# Mutations in an antibody Fv modeled against ribosomal protein L14e

The target was the 50S ribosomal protein L14e from Methanobacteriaceae.

Target sequence: MPAIEKGRVCVKIAGRETGKKCVIVDVIDENFVEIVGNEVKNKRCNIKHLEPVDKTVEVSDDIEAVKEALANL

Starting Fv, numbered sequentially along each chain: VH: EVQLVESGGGLVQPGGSLRLSCAASGFTIRSFRMHWVRQAPGKGLEWVASILVYSGRTSYADSVKGRFTISADTSKNTAYLQMNSLRAEDTAVYYCARLDTGPIVSPTRPKRSYWGQGTLVTVSS VL: DIQMTQSPSSLSASVGDRVTITCRASQSISDDRLAWYQQKPGKAPKLLIYSATSLQSGVPSRFSGSRSGTDFTLTISSLQPEDFATYYCQQSQEGSPLTFGQGTKVELK

The two are predicted to dock like this:
């Protein structure tokens, strides 16, 4: 199972955004991360609600650049 | 066209307070890290504070921790610096800046550096 | 915290001279976290070099950046009259406060 870390591409597996792609931009604690996704509104997410994919993207403070990198996968 | 316009500087006595504003146009601050950088007369650049607006995470230079608070209002596209318990050594021109750092993660989004013209804060009896 | 020690603090040079300014980081930093700025009196700083070696758009090619270990170098290959200014390095390593070097004043003689 791919690591939960900054830059990890994930798919949401719970809630209204199930099936949507995102990138972990920060690991908050043992249970929560911050995420960015083109169709994802909530920026904080429980790790148990994510399925990590064996892909990473580089992360920068430019959130729109991260969204573009994710979209081009 | 990107612009950052600082306001709120002025003359204040030691122990006083000021609130600086940085109105941004030409980009949406929610997507970026915003900084305050100051320069005392005849001195070098000193980073003061930053906020990653998306997450709300802040950081501060040791010299201002507990006295200054950086914040942002995305509905006004404006960053703020609340300065309390001001001291003479806080006298400086205060710049608002967007300083893109880290790797280029999208080829359509190059790194940029945008600075305001600065606003003078003078702390004097 | 990461300190950036910049040298020299000032220098005088003639038009056409090669000028070299060095910043040493107190610990290892990534290339993409090092930048060089130019500042003229009464003006905000202007970005010259990002990611240690990359020239910003619109900056003349006489400016270049390089790295050797924890030493980062800004070079002006042939000094021009408009290059009279103060130069700063800046690090933004993740997990540390952002810091600038103390500056290098280049005086044209």
């Amino acid at each position: 199972m791919p690591a939960i870390e900054k830059g990890r591409v994930c798919v949401k597996i719970a809630g209204r955004e199930t099936g949507k792609k995102c990138v972990i931009v920060d690991v908050i604690d043992e249970n929560f991360v911050e995420i960015v996704g083109n169709e994802v509104k909530n920026k904080r997410c429980n790790i148990k609600h994510l399925e990590p994919v064996d892909k990473t993207v580089e992360v920068s403070d430019d959130i729109e650049a991260v969204k573009e990198a994710l979209a081009n996968l | 066209e990107v612009q950052l316009v600082e306001s709120g500087g002025g003359l204040v006595q030691p122990g006083g307070s000021l609130r600086l504003s940085c109105a941004a146009s030409g980009f949406t601050i929610r997507s970026f890290r915003m900084h305050w950088v100051r320069q005392a007369p005849g001195k070098g650049l000193e980073w003061v504070a930053s906020i990653l607006v998306y997450s709300g995470r802040t950081s501060y230079a040791d010299s201002v921790k507990g006295r200054f608070t950086i914040s942002a209002d995305t509905s006004k596209n404006t960053a703020y610096l609340q300065m309390n318990s001001l001291r003479a050594e806080d006298t400086a021109v205060y710049y608002c800046a967007r300083l893109d750092t880290g790797p280029i993660v999208s080829p359509t989004r190059p790194k940029r550096s945008y600075w305001g013209q600065g606003t003078l804060v003078t702390v004097s009896s | 915290d990461i300190q950036m020690t910049q040298s020299p603090s000032s220098l005088s040079a003639s038009v056409g001279d090669r000028v070299t300014i060095t910043c040493r980081a107190s610990q290892s930093i990534s290339d993409d976290r090092l930048a060089w700025y130019q500042q003229k009196p009464g003006k905000a700083p202007k970005l010259l070099i990002y990611s240690a070696t990359s020239l910003q758009s619109g900056v003349p090619s006489r400016f270049s950046g390089s790295r050797s270990g924890t030493d980062f170098t800004l070079t002006i290959s042939s000094l021009q009259p408009e290059d009279f200014a103060t130069y700063y390095c800046q690090q933004s390593q993740e997990g540390s406060p952002l810091t600038f070097g103390q500056g290098t004043k280049v005086e044209l003689k």

All structures and binding changes described here were computational predictions, not laboratory measurements.

## CDR-H3, CDR-H1 and the target helix

In the first trial, heavy-chain R109H was predicted to bind about as well as the starting design, which remained the running best. In CDR-H3, R109 had formed a salt bridge with target D62 and lain against E64, A65 and E68. Histidine kept the packing on E64 and A65 and hydrogen-bonded to D62 and E68, suggesting that hydrogen bonds could stand in for the salt bridge.

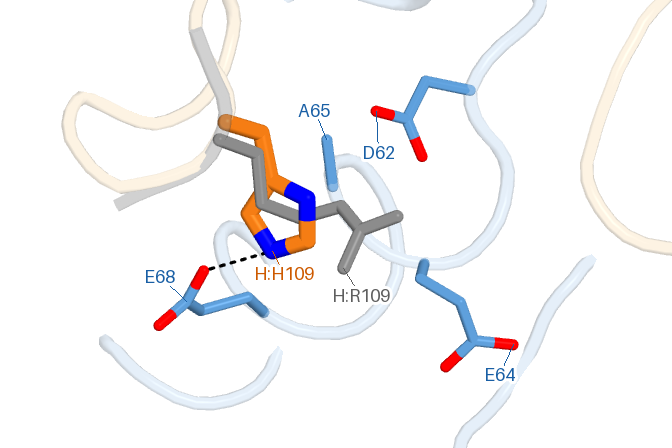
Heavy-chain R109H beside target D62, E64, A65 and E68, with the old side chain in gray, the new one in orange and target residues in blue. Each close-up shows one of several predicted models, with close polar atoms joined by dashes; only those that persist from model to model count as bonds in the text.

The modeling suggested that heavy-chain R109F greatly loosened binding. No reliable pose emerged. Unlike arginine and histidine, phenylalanine cannot donate a side-chain hydrogen bond, which probably made it a poor neighbor for the target's carboxylates.

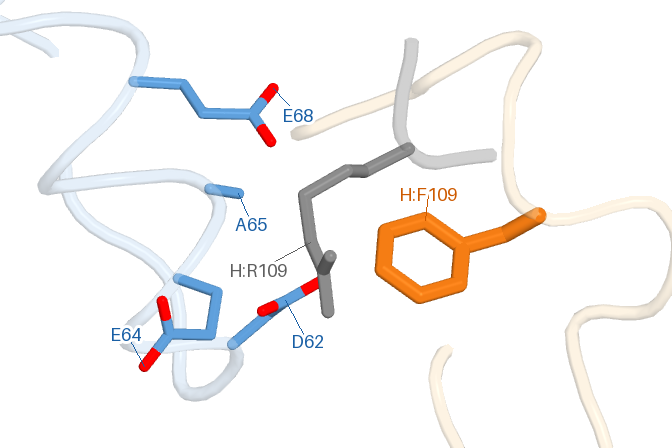
Heavy-chain R109F laid onto the earlier pose, near target D62, E64, A65 and E68.

Heavy-chain R30S gave a predicted gain in affinity and became the running best. The CDR-H1 arginine had sat close to target K67, whereas serine made no lasting contact. The benefit most likely came from relieving repulsion between positive charges.

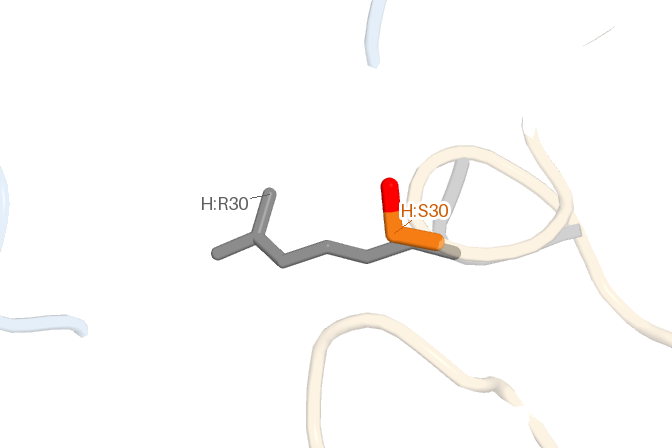
Heavy-chain R30S, with no target residue near enough to be drawn.

Under heavy-chain S31V/R33K/T101L, computed affinity fell steeply. S31 had hydrogen-bonded to target E64 and, backbone to backbone, to I63. R33 had formed a salt bridge with target D61, while T101 in CDR-H3 only grazed S60 and D61. The variant could not be placed with confidence, and no single mutation could be blamed.

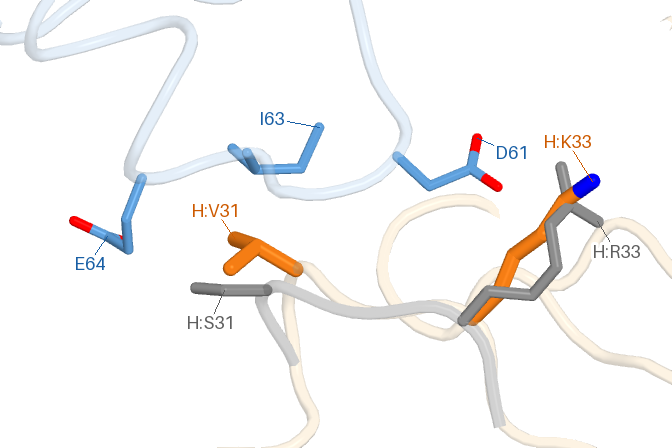
Heavy-chain S31V and R33K laid onto the earlier pose, near target D61, I63 and E64.

Carrying heavy-chain R33G alone, the modeled complex appeared much less stable than the running best. Glycine gave up both the salt bridge and the packing against target D61. The pose shifted, parting heavy-chain V105 from target V59 and heavy-chain R109 from target D62. The arginine therefore seemed to anchor the Fv on this acidic loop.

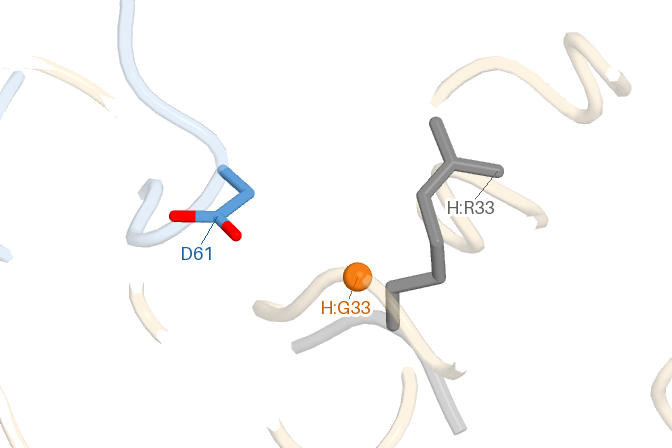
Heavy-chain R33G beside target D61.

Heavy-chain F32Y/R109H with light-chain Q56A was predicted to bind better, and all three mutations were carried forward. Y32 rested on target D62, as phenylalanine had. H109 lay against target E64, A65 and E68 and hydrogen-bonded to E68, without arginine's salt bridge to D62. Light-chain position 56, in CDR-L2, had no steady contact before or after, while heavy-chain Y54 gained packing on target E34. R109H had been neutral on its own in an earlier background, but the source of this gain was not isolated.

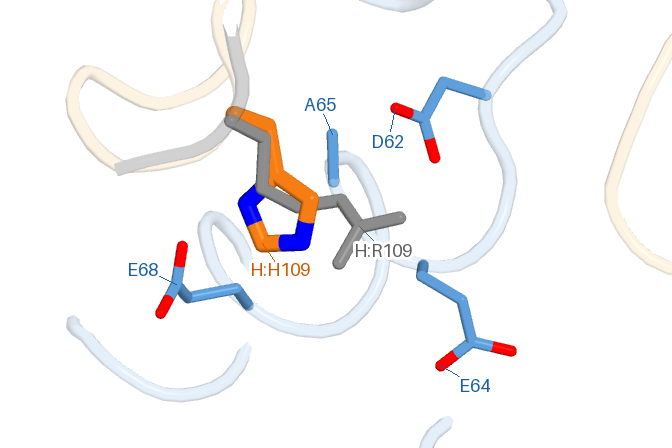
Heavy-chain R109H with target D62, E64, A65 and E68.

The modeled complex suggested that heavy-chain S31H loosened binding. Histidine preserved the backbone hydrogen bond to target I63 and the interactions with E64, and added packing on I63. These contacts did not explain the loss, although a ring may fit less comfortably than serine where the backbones meet.

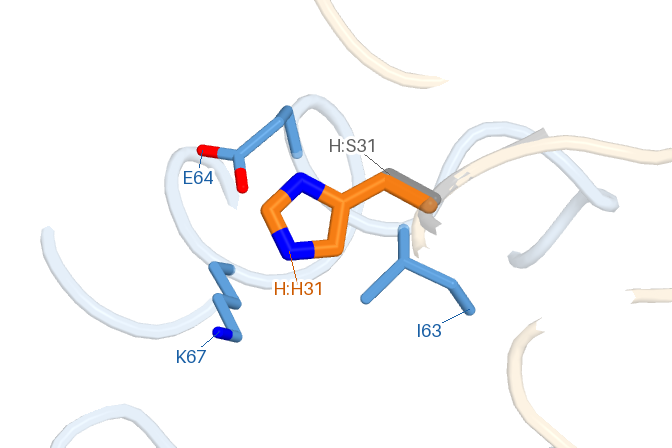
Heavy-chain S31H beside target I63, E64 and K67.

## The heavy-chain loops around the target's acidic loop

Heavy-chain L52W brought essentially no change in predicted affinity and was not kept. In CDR-H2, leucine had packed against target D61. Tryptophan also reached V25, D26 and I63 and hydrogen-bonded to the D61 backbone. However, target E34 lost its packing with heavy-chain Y54 and its salt bridge with heavy-chain R57, so gains and losses may have canceled.

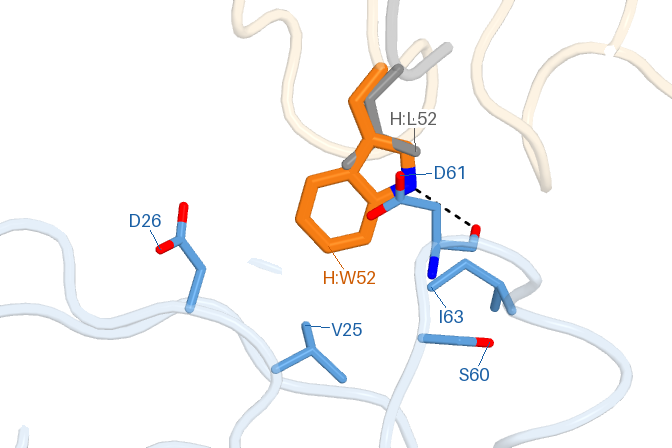
Heavy-chain L52W among target V25, D26, S60, D61 and I63.

With heavy-chain R98S, computed affinity moved downward. This arginine at the base of CDR-H3 had only brushed target D62, and serine made no stable contact. Heavy-chain T101 gained hydrogen bonds to target D61, but heavy-chain V105 and S106 lost their packing on target V66 and A65, respectively. R98 may have supported the loop's shape or offered favorable charge near the acidic surface.

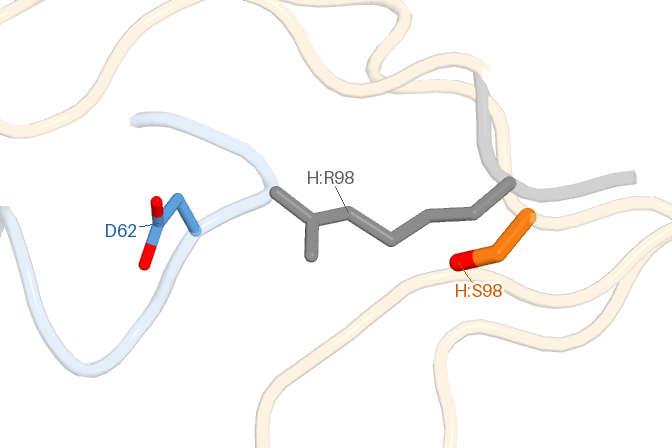
Heavy-chain R98S near target D62.

The complex carrying heavy-chain Y32K/I104K/V105Q appeared far less stable in the prediction. No dependable pose was found. Y32 had rested on target D62 and I104 had skimmed E58, while V105 had nestled against E58, V59, S60, A65 and V66. A polar glutamine plausibly suited that partly hydrophobic patch poorly, but its effect could not be separated from those of the lysines.

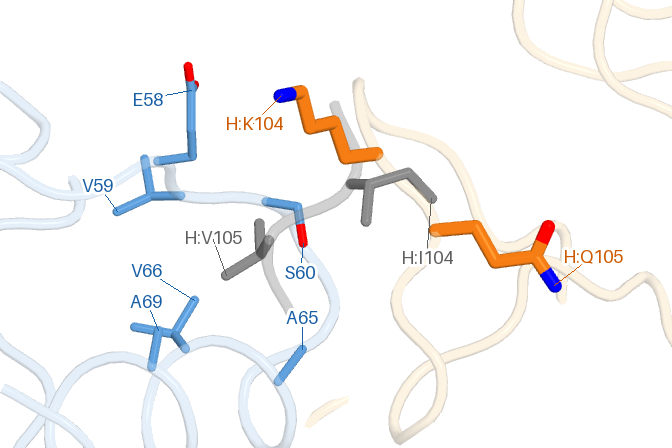
Heavy-chain V105Q and I104K laid onto the earlier pose, near target E58, V59, S60, A65, V66 and A69.

Versus the running best, heavy-chain Y32K/R33N/L52N was predicted to bind far worse. The original residues had covered target D61 and D62, and the variant's placement was uncertain. Asparagine cannot reproduce the R33 salt bridge, so the result agreed with R33G, although the other mutations may also have contributed.

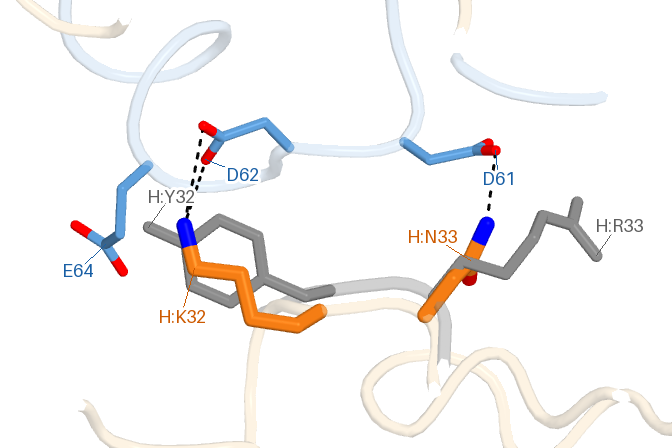
Heavy-chain Y32K and R33N with target D61, D62 and E64.

## CDR-L3 and target K6

The model indicated that light-chain E94R greatly loosened binding. This CDR-L3 glutamate had formed a salt bridge with target K6. Arginine instead lay against that lysine, bringing like charges together, and its new salt bridge with target D26 evidently did not compensate. Although much of the contacted surface was acidic, this spot appeared to favor a negative partner.

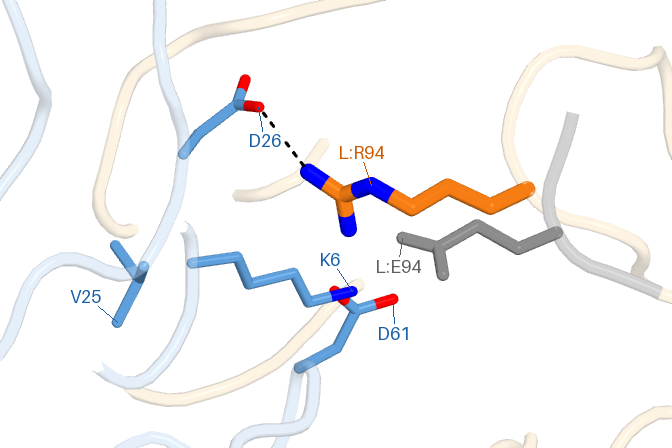
Light-chain E94R with target K6, V25, D26 and D61.

## CDR-H2 on the target strands and CDR-H3 by the helix

Heavy-chain Y32H/Y54H/P103L produced a large loss in predicted affinity. Y54 had packed against target E34, V36, K43 and I63, with hydrogen bonds to the I35 backbone and, through its own backbone, to K43. Y32 had contacted target D62, and P103 had contacted E58. Smaller, more polar rings might cover these surfaces less well, but without a trustworthy pose or single mutants the cause remained open.

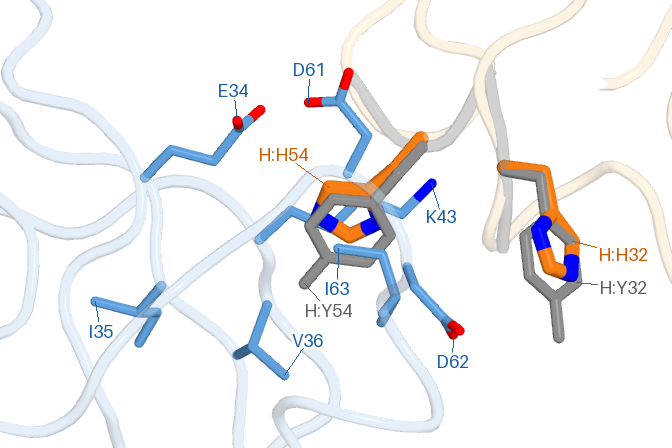
Heavy-chain Y54H and Y32H laid onto the earlier pose, near target E34, I35, V36, K43, D61, D62 and I63.

Under heavy-chain S55F, computed affinity moved upward, and this variant became the running best. Serine had scarcely reached target E34, whereas phenylalanine spread across V25, E34, V36 and K43. Neighboring heavy-chain Y54 gave up its packing on target E34 and V36 and its hydrogen bond to I35. Covering the valines and the aliphatic parts of the charged side chains apparently outweighed those losses.

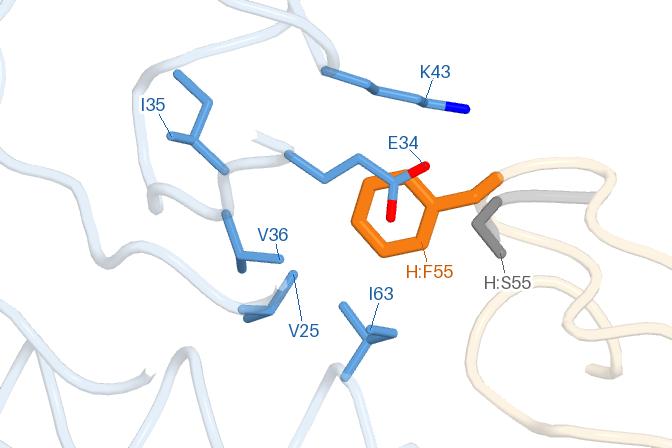
Heavy-chain S55F among target V25, E34, I35, V36, K43 and I63.

With heavy-chain S106A, the modeled complex appeared about as stable as the running best, and serine was retained. Alanine still packed on target A65 but could not hydrogen-bond to E68. That bond seemed dispensable, perhaps because heavy-chain T108 also bonded to the same glutamate.

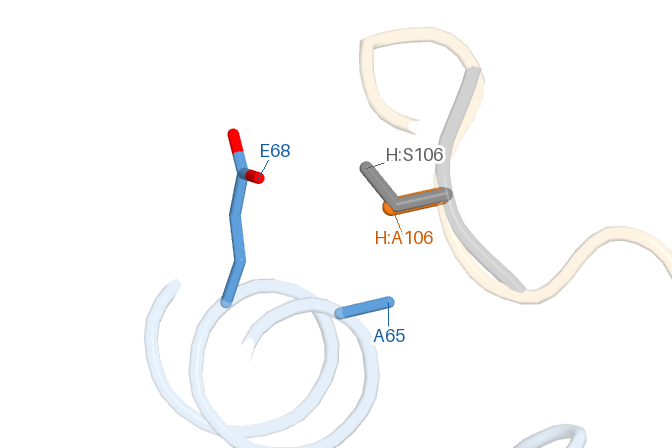
Heavy-chain S106A beside target A65 and E68.

Heavy-chain F55N/S106R/K111V was expected to bind much worse than the running best. The modeling settled on no convincing pose. The mutations removed the ring from the target's V25 and V36 patch, put a long side chain where serine had met A65 and E68, and replaced a lysine that lightly touched target S60. Losing the ring was a plausible contributor, but was not tested separately here.

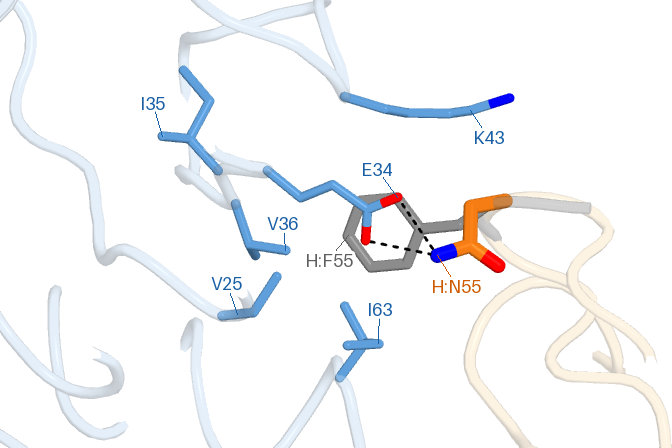
Heavy-chain F55N with target V25, E34, I35, V36, K43 and I63.

The prediction for heavy-chain F55I was a marked loosening of binding. Isoleucine packed on target D26 and E34, without phenylalanine's contacts to V25, V36 and K43. Heavy-chain Y54 recovered its interactions with target I35 and V36, but heavy-chain R57 lost its salt bridge to E34. Hydrophobicity alone thus seemed insufficient, and the reach and flat shape of the ring probably mattered.

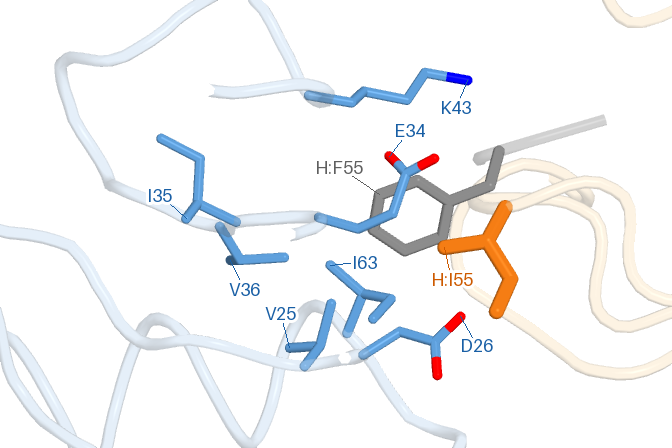
Heavy-chain F55I among target V25, D26, E34, I35, V36, K43 and I63.

Heavy-chain R98T resulted in a large predicted loss of affinity. Threonine lacked arginine's glancing contact with target D62, and heavy-chain S31 no longer packed on target E64. Such small contact changes did not account for the size of the loss. Together with R98S, the result pointed to an indirect structural or electrostatic role for the arginine.

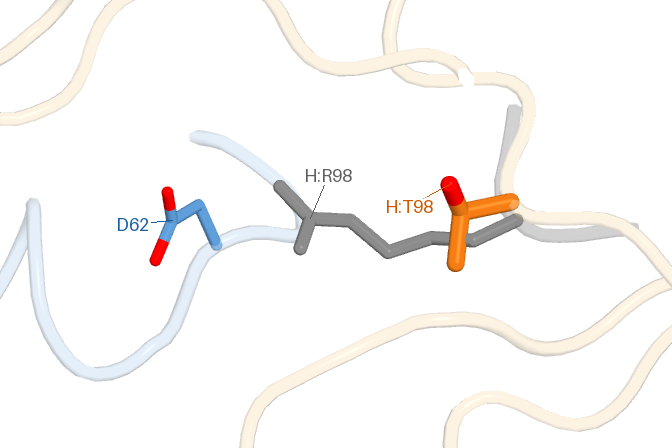
Heavy-chain R98T near target D62.

## The interface as a whole

The best design carried heavy-chain R30S/F32Y/S55F/R109H and light-chain Q56A. Its interface was modeled with confidence, and it was predicted to bind far better than the starting Fv.

Final sequence: VH: EVQLVESGGGLVQPGGSLRLSCAASGFTISSYRMHWVRQAPGKGLEWVASILVYFGRTSYADSVKGRFTISADTSKNTAYLQMNSLRAEDTAVYYCARLDTGPIVSPTHPKRSYWGQGTLVTVSS VL: DIQMTQSPSSLSASVGDRVTITCRASQSISDDRLAWYQQKPGKAPKLLIYSATSLASGVPSRFSGSRSGTDFTLTISSLQPEDFATYYCQQSQEGSPLTFGQGTKVELK

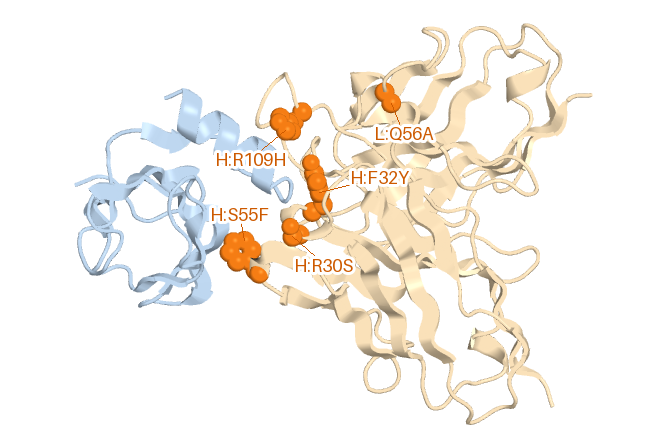
The final complex, with the target in pale blue, the Fv in pale orange and side chains that differ from the start as orange spheres.

The predictions favored charges matched to their local surroundings: heavy-chain R33 against target D61, heavy-chain R98 near D62, and light-chain E94 against K6. At heavy-chain position 30, near target K67, they preferred a small neutral residue to arginine.

On the target strands, they favored an aromatic ring at heavy-chain position 55, covering V25 and V36. Along the helix, they preferred serine to histidine at heavy-chain 31, accepted serine or alanine at 106, and supported a hydrogen-bonding arginine or histidine at 109. Heavy-chain Y32, Y54, R57 and V105 also carried the modeled interface, although their individual contributions were not isolated.

The predictions argued against positive charge facing target K6 or K67, shortening heavy-chain R33 or R98, isoleucine at heavy-chain 55, and phenylalanine at heavy-chain 109. Extra contacts alone were no guide, since neither L52W nor S31H in the heavy chain improved predicted binding.